Editing a nanobody against a phage head-tail connector protein

The surface this nanobody covers is a largely helical face of a phage head-tail connector protein from Virgibacillus, with hydrophobic side chains in the middle and polar and acidic ones toward the bordering loops. The structures are all models, and every effect on binding is judged from a computed interface, not from an experiment.

Target sequence: MEVTEVKNILNNQNIDEGYLSTAIPLFIDYANNYCNQSYEANELPGGVKVFVAKACEYNMQKVGLKSFRMGEVSYSYETDFPKTLKDYLKPYRRVGFN

Starting nanobody: QVQLVESGGGLVQPGGSLRLSCAASGSIFRLSAFGWYRQAPGKQRELVAHIGSRGNTYYADSVKGRFTISRDNAKNTVYLQMNSLKPEDTAVYYCNEFDISKLGGRPTSIKLYSSWGQGTQVTVSS

Structure prediction before any mutation:
């Protein structure tokens, strides 16, 4: 999966390429662990590519800063990607393991 | 906390080979992804190669077919085999570790949860 593919999926050509070069392989590794798969970067299914691109976008967001500034009674400390993102990976999950 | 020690850098002629090693010490090598990055003078640090916690690899286009990343979980060591070296490969090479279990969390975590070695110099010159 190339940096340009992420930019095209997100329709955003202004994303820092240095960031994407670092983020893409990490989110591929997340997807492989979630799915119990061993996809290489050049062999990703289309839905996994969409997950990786959207995970790159999600990781750029400053949602935690907004919640902090609003002074909410409890800060939501998100520990994982939202379900709507992980749903892109569900069709690729292999039966087997914890 | 993971500590990373790189070795294997040096001076080599164009067309030559080097093998870099990254010895990791810490509690969770198997749950970590690793990468080799490089920084030439006046340039930003760039990803060269990545190996995931499940062994999957990713390479920058400029090194595909010439460099091979590998990991030895028994020795807690990551390697970068560099073949057909070119003058443009001259840089300080850094090993990097990331705990995959921290992805997706907030605050945004890639930079915050990365660990880096001190670097090893690779110089490709006649």
């Amino acid at each position: 999966m190339e940096v340009t593919e992420v930019k095209n999926i997100l329709n955003n050509q202004n994303i820092d390429e240095g960031y994407l070069s670092t983020a893409i392989p990490l989110f591929i590794d997340y997807a492989n662990n979630y799915c119990n798969q061993s996809y290489e970067a050049n062999e990703l299914p289309g839905g996994v590519k969409v997950f990786v691109a959207k995970a790159c976008e999600y990781n750029m967001q400053k949602v935690g800063l907004k919640s902090f500034r609003m002074g909410e009674v409890s800060y939501s400390y998100e520990t994982d990607f939202p379900k709507t993102l992980k749903d892109y990976l569900k069709p690729y999950r292999r039966v087997g393991f914890n | 906390q993971v500590q990373l020690v790189e070795s294997g850098g040096g001076l080599v002629q164009p067309g030559g080979s080097l093998r870099l090693s990254c010895a990791a010490s810490g509690s969770i090598f198997r749950l970590s992804a690793f990468g080799w990055y490089r920084q030439a003078p006046g340039k930003q640090r760039e990803l060269v190669a990545h190996i995931g916690s499940r062994g999957n690899t990713y390479y920058a286009d400029s090194v595909k077919g010439r460099f091979t990343i590998s990991r030895d979980n028994a020795k807690n060591t990551v390697y970068l085999q560099m073949n057909s070296l070119k003058p443009e490969d001259t840089a300080v090479y850094y090993c990097n570790e990331f705990d995959i279990s921290k992805l997706g969390g907030r605050p945004t975590s890639i930079k915050l949860y990365s660990s880096w070695g001190q670097g090893t110099q690779v110089t490709v010159s006649s």

Residues are numbered sequentially along each chain, not by an antibody scheme. At the start, the binder's CDR2 lies across target P25, D29, N32, N33 and the loop from N36 to A41. Its CDR3 covers target L26, F27 and Y30 and reaches toward N59 and E78, while its framework meets target E2, S21 and T22. Each candidate is made from, and compared with, the parent sequence, meaning the best design so far. All edits are in the binder.

1. What follows from A to Q at position 33 in CDR1 and G to R at position 52 in CDR2? Predicted affinity is much lower, and the parent sequence stays. Both original residues are tiny and only graze target D29, with binder A33 also near target L26. The candidate has no reliable modelled placement, suggesting too little room for one or both longer side chains.

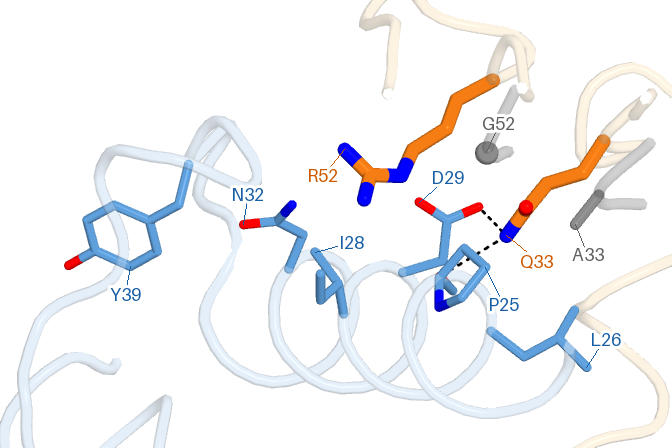
G to R at 52 and A to Q at 33 near target L26 and D29, with old side chains gray, new ones orange and target residues blue. Only one of the repeated predictions is pictured each time, with dashes for its possible hydrogen bonds; only those that persist from model to model count as bonds in the text.

2. How do N to D at position 56 in CDR2 and T to A at position 108 in CDR3 fare? They give lower predicted affinity and are dropped. Binder N56 hydrogen-bonds to target E40 and the S38 backbone, whereas D56 bonds to target N32 instead, perhaps because E40 repels its negative charge. Binder A108 gains backbone hydrogen bonds with target N59, but binder R106 loses hold of target Y58.

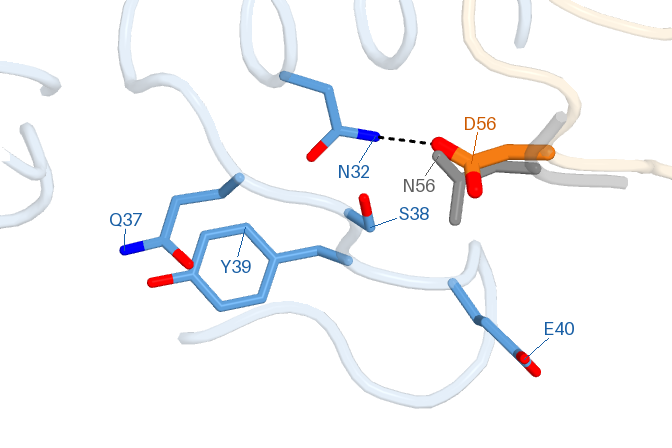
N to D at 56, with target N32, S38 and E40.

3. What about A to R at position 33 and G to R at position 104 in CDR3? Predicted affinity is lower, so neither is kept. Binder G104 lies lightly against target Y58 and T79 to F81. No dependable complex emerges, and either large, charged side chain could be crowding a spot that held a small residue.

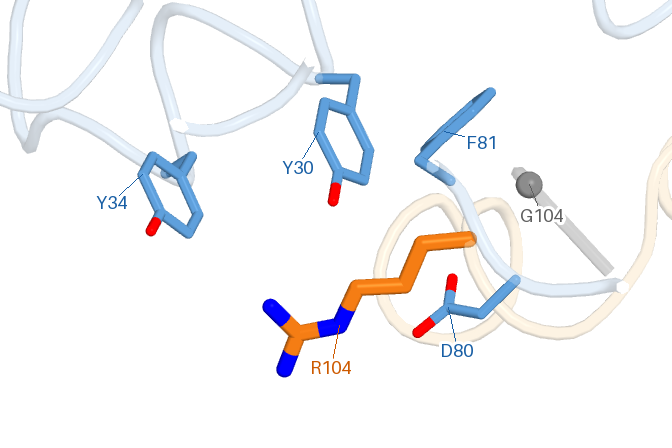
G to R at 104, with target Y30, D80 and F81.

4. What happens with N to Q at position 56 and P to M at position 107 in CDR3? Predicted affinity is about the same, and the parent sequence stands. Binder Q56 rests against target S38 and E40 without asparagine's hydrogen bonds. Binder M107 keeps proline's contact with target Y77 and adds G64, while binder R106 loses some contacts with target E78. Gains and losses may cancel.

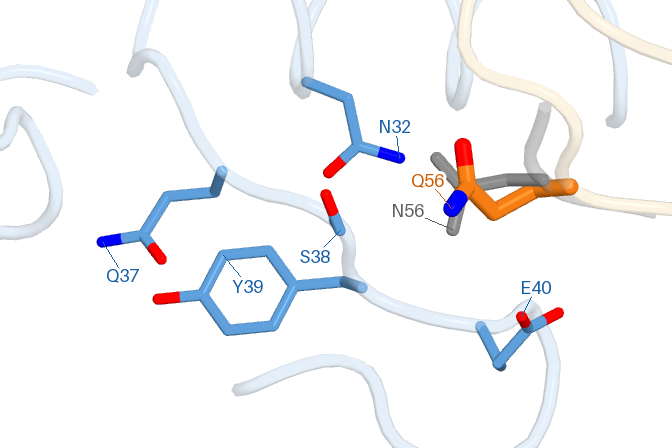
N to Q at 56, with target S38 and E40.

5. Where do Y to R at position 58 in CDR2 and I to T at position 100 in CDR3 lead? To lower predicted affinity, so both are discarded. The binder's tyrosine covers target I24, P25 and A41. Arginine keeps only P25 of these and hydrogen-bonds to the target's M1 backbone. Binder T100 merely brushes target D29, where isoleucine packed. Lost nonpolar contact at either site is a plausible cause.

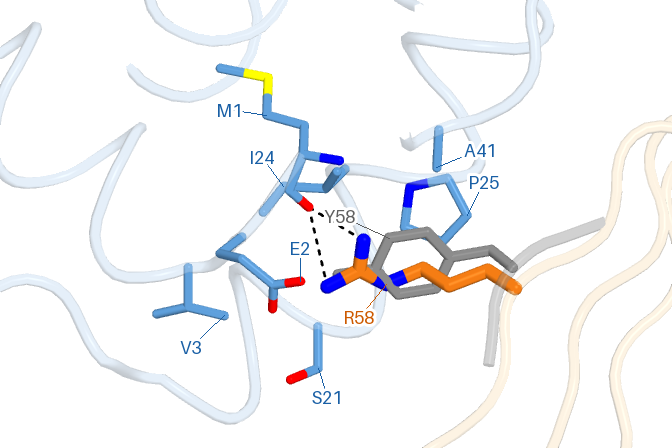
Y to R at 58, with target M1, I24, P25 and A41.

6. What comes of R to Y at position 54 and N to S at position 56, both in CDR2? The candidate is rejected, with much lower predicted affinity and no trustworthy pose. Binder R54 lies along target N32 and N33 and hydrogen-bonds to N36 and the Q37 backbone. A rigid tyrosine probably cannot reproduce that reach, although binder N56 and its bonds are replaced too.

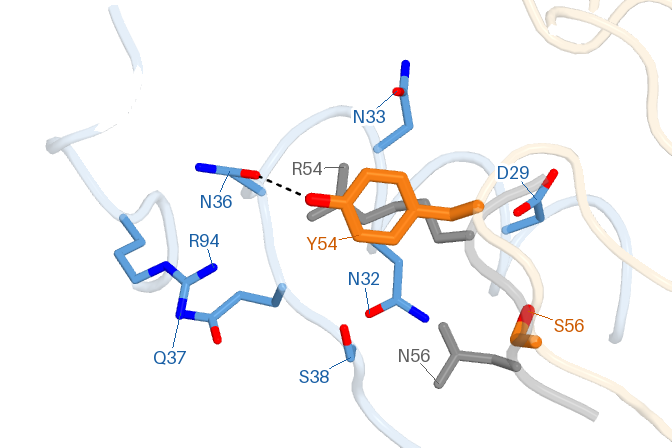
R to Y at 54 and N to S at 56, with target N32, N33, N36 and Q37.

7. How does CDR3 take S to T at position 109 and I to T at position 110? Predicted affinity hardly moves, and the parent sequence is retained. Binder I110 touches target A23, L26, F27 and N59, and S109 grazes N59. Neither threonine holds a lasting contact, and the binder shifts on the target. The contacts do not explain why this costs so little.

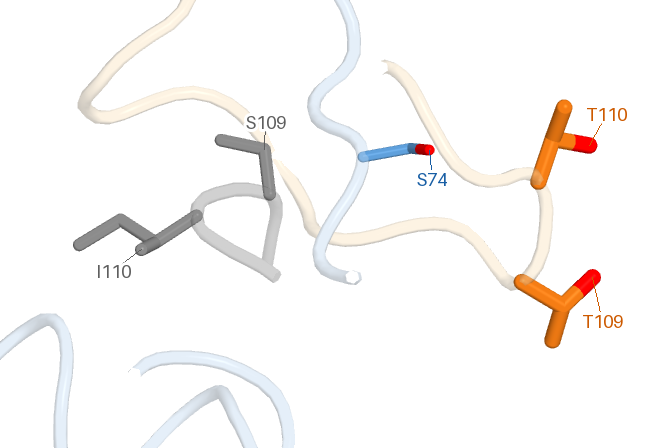
S to T at 109 and I to T at 110 near target S74, with the old binder laid onto the new pose.

8. What results from G to N at position 52 and L to Y at position 103 in CDR3? Predicted affinity is far lower, and both are set aside. Binder L103 sits against target L26, F27 and Y30, a hydrophobic patch suited to an aliphatic side chain. With no credible pose to inspect, crowding by either new residue remains an inference.

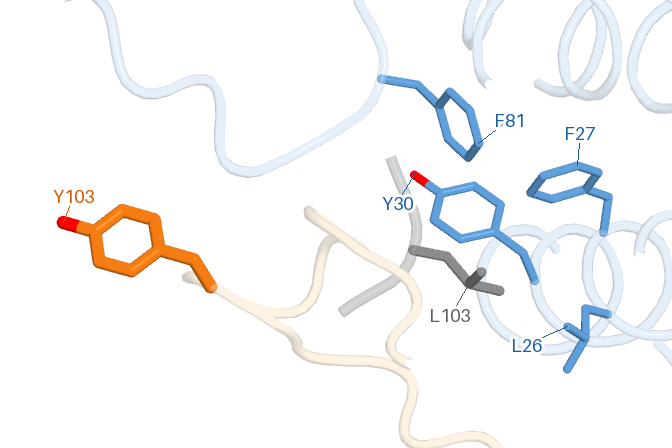
L to Y at 103 near target L26, F27 and Y30, with the variant laid onto the earlier design's pose.

9. What do G to H at position 52 and N to Y at position 56 do? They leave predicted affinity much lower and are not adopted. Rings replace the binder's glycine beside target D29 and its asparagine bonded to target S38 and E40. No convincing complex forms, possibly because CDR2 can no longer lie close to the target.

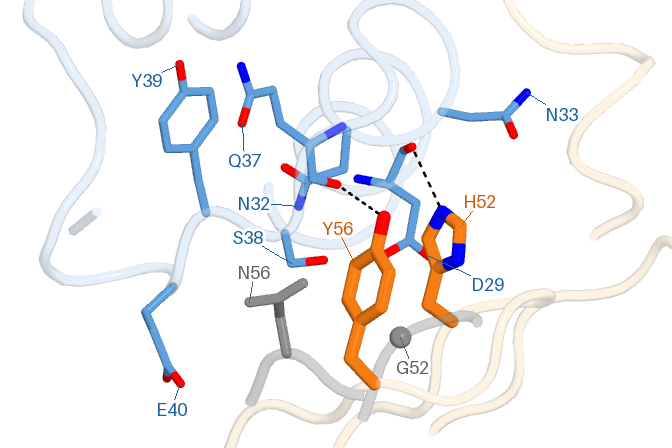
G to H at 52 and N to Y at 56, with target D29, S38 and E40.

10. And G to W at position 52 with F to Y at position 98 in CDR3? Predicted affinity is far lower, so the parent sequence holds. Binder F98 rests on target L26, and the candidate has no reliable pose. Tyrosine adds only a hydroxyl, which makes tryptophan the likelier culprit, especially as every replacement of binder G52 so far has fared this way.

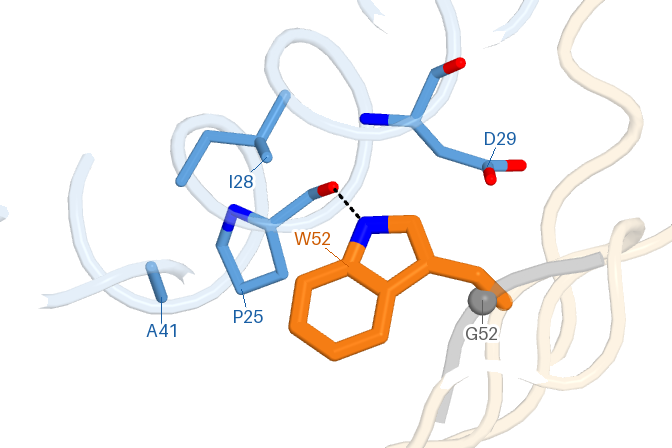
G to W at 52, with target P25, I28 and D29.

11. What is the effect of P to R at position 107 and I to L at position 110? Predicted affinity stays level, and neither carries forward. Binder R107 leaves target Y77 for Y19 and M60 and makes a backbone hydrogen bond with N59. Binder L110 keeps only target N59, and binder L103 loses target F27 and Y30. The loop seems to trade packing for backbone bonds.

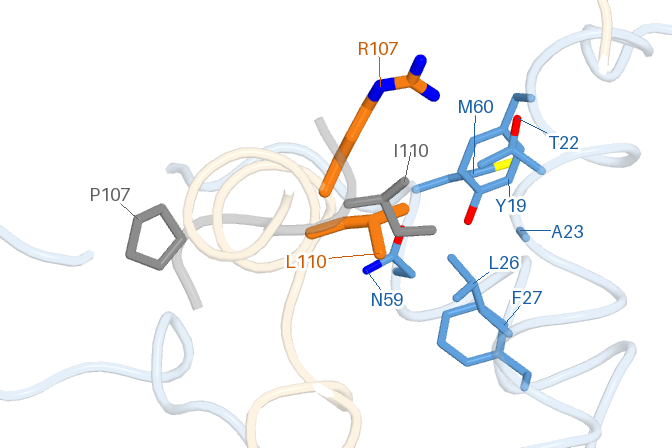
P to R at 107 and I to L at 110, with target Y19, N59 and M60.

12. How do R to I at position 54 and L to E at position 103 turn out? Lower predicted affinity rules the pair out, and no dependable pose is found. Isoleucine cannot make arginine's side-chain hydrogen bonds around target N36, and glutamate would bring a charge to target L26, F27 and Y30. Either mismatch could be responsible.

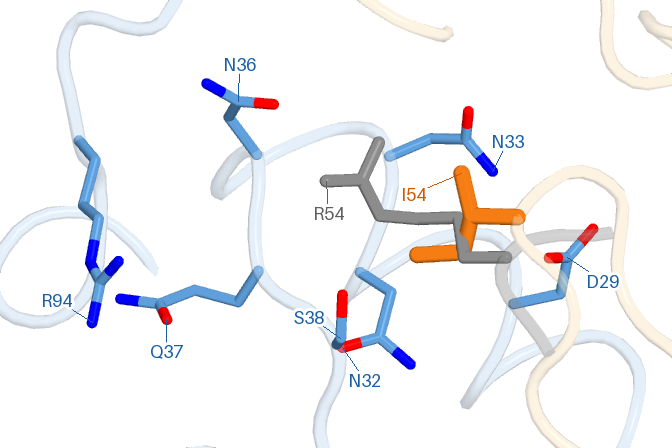
R to I at 54, with target N32, N33, N36 and Q37.

13. What follows from F to W at position 98 and I to L at position 110? Predicted affinity is higher, and this candidate becomes the parent sequence. The larger ring of binder W98 spans target T22 as well as L26. Binder L110 keeps target A23 and L26 and trades F27 and N59 for Y19, while binder I100 gains target Y30. Fuller coverage of the helix may explain the gain, though neither edit is tested alone.

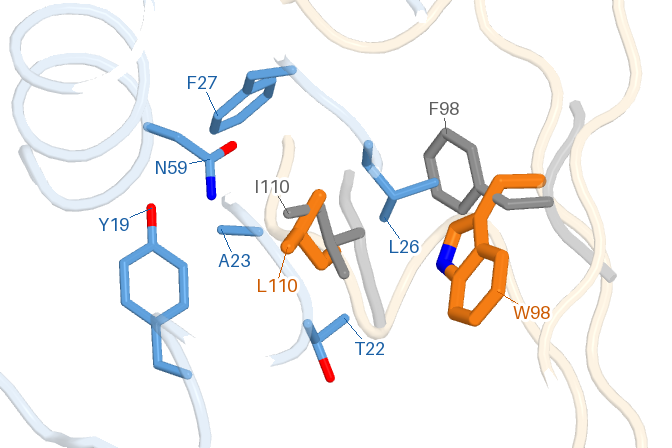
F to W at 98 and I to L at 110, with target Y19, T22, A23 and L26.

14. What about A to S at position 33 and N to S at position 56? The pair gives higher predicted affinity and joins the parent sequence. Binder S33 grazes target L26 and D29, as alanine did. Binder S56 exchanges bonds to target S38 and E40 for bonds to N32 and the Y39 backbone. The backbone of binder T57 now bonds to target E40, so a short, neutral residue may let CDR2 settle closer. The same serine appeared in candidate 6, which points suspicion there toward the edit at 54.

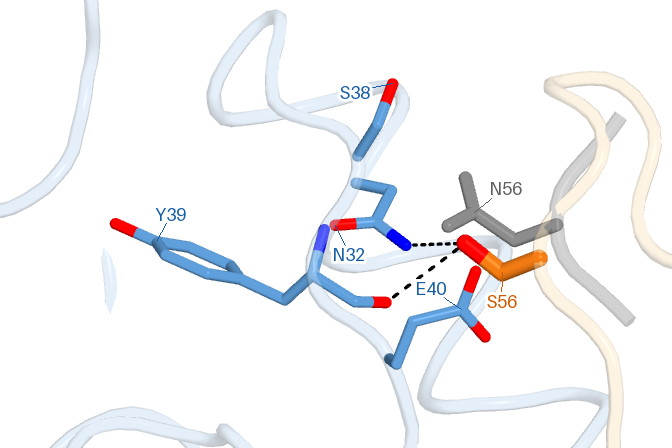
N to S at 56, with target N32, Y39 and E40.

15. What happens with G to N at position 52 and I to L at position 100? Predicted affinity is much lower, and the parent sequence is unchanged. Binder I100 lies against target D29, and the candidate cannot be placed with confidence. Leucine is a modest change, so filling the space at binder G52 is again the more likely cause.

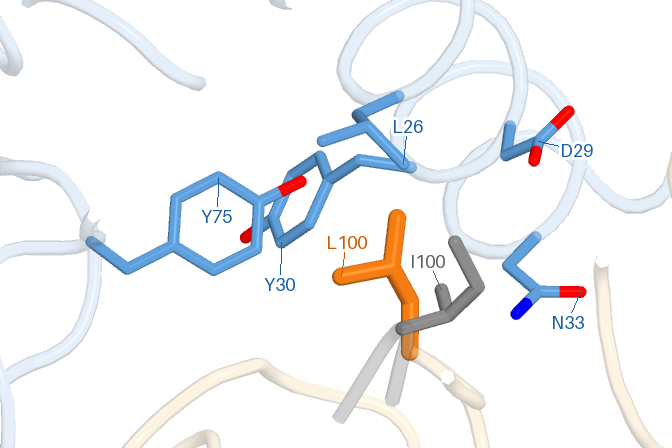
I to L at 100, with target D29, Y30 and N33.

16. How do S to R at position 101 and L to V at position 103, both in CDR3, fare? Predicted affinity comes out higher, and both enter the parent sequence. Binder R101 just reaches target T79, where serine had no lasting contact. Binder V103 gives up target L26 but keeps F27 and Y30. Binder G105, R106 and T108 all gain contacts with target N59, suggesting a better-seated loop, though the credit cannot be divided between the edits.

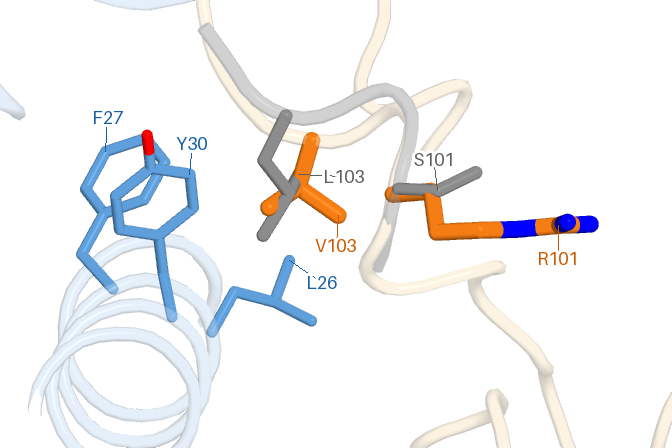
S to R at 101 and L to V at 103, with target L26, F27 and Y30.

17. What comes of L to R at position 110 and L to Y at position 112 in CDR3? Predicted affinity is essentially unchanged, so the parent sequence remains. The binder shifts, and its R110 only brushes target S74, where leucine covered target Y19, A23 and L26. Position 112 has no steady contact before or after. The lost packing leaves the even outcome unexplained.

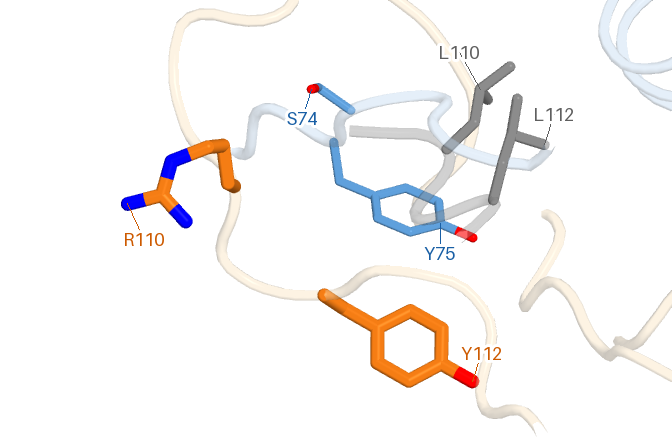
L to R at 110 and L to Y at 112 near target S74 and Y75, with the old binder laid onto the new pose.

18. What do L to F at position 110 and L to I at position 112 do? They make little difference to predicted affinity and are not kept. Neither new residue stays in touch with the target. Binder W98 loses target T22, binder V103 swaps target Y30 for L26, and binder S56 gains a bond to the target's S38 backbone. Packing at 110 again appears dispensable.

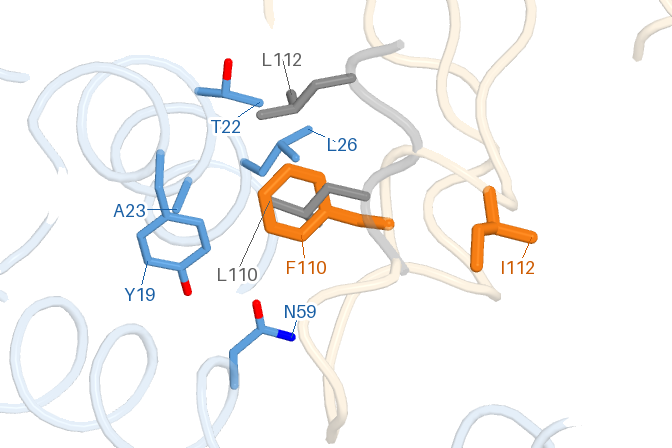
L to F at 110 and L to I at 112, with target Y19, A23 and L26.

The best design overall is candidate 16, with a confidently modelled interface and much higher predicted affinity than the start. It carries S33, S56, W98, R101, V103 and L110.

Final nanobody: QVQLVESGGGLVQPGGSLRLSCAASGSIFRLSSFGWYRQAPGKQRELVAHIGSRGSTYYADSVKGRFTISRDNAKNTVYLQMNSLKPEDTAVYYCNEWDIRKVGGRPTSLKLYSSWGQGTQVTVSS

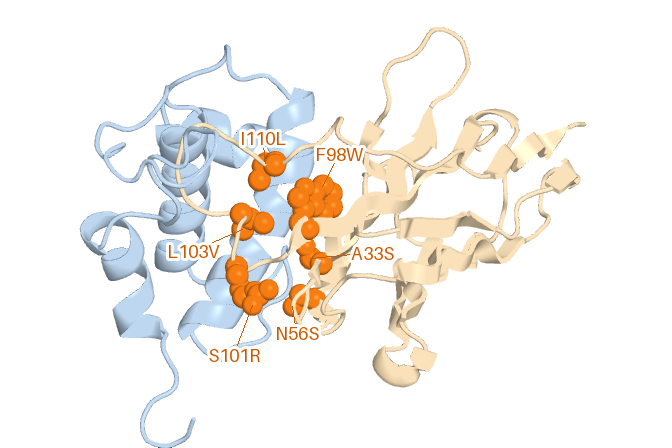
The whole final complex, with the target pale blue, the binder pale orange and side chains that differ from the start as orange spheres.

What does this target want from a binder? Because edits come in pairs, single-position preferences are inferences. On the target's helical face, the predictions favor nonpolar cover: binder Y58 on target I24, P25 and A41, W98 on T22 and L26, I100 on D29 and Y30, and V103 on F27 and Y30. Along the polar edge, they favor hydrogen bonding: binder S53 to target D29 and N33, R54 to N36 and Q37, and a small, neutral S56 to N32 and Y39. The binder's CDR3 backbone bonds with target N59, and its R106, never edited, reaches target Y58, Q61 and E78. Binder positions 107, 109, 110 and 112 seem tolerant.

The predictions favor keeping glycine at binder position 52 and small residues at 33 and probably 104. They argue against replacing R54 or Y58, placing an acid or a ring at 56, and putting a charge or a bulky ring at 103.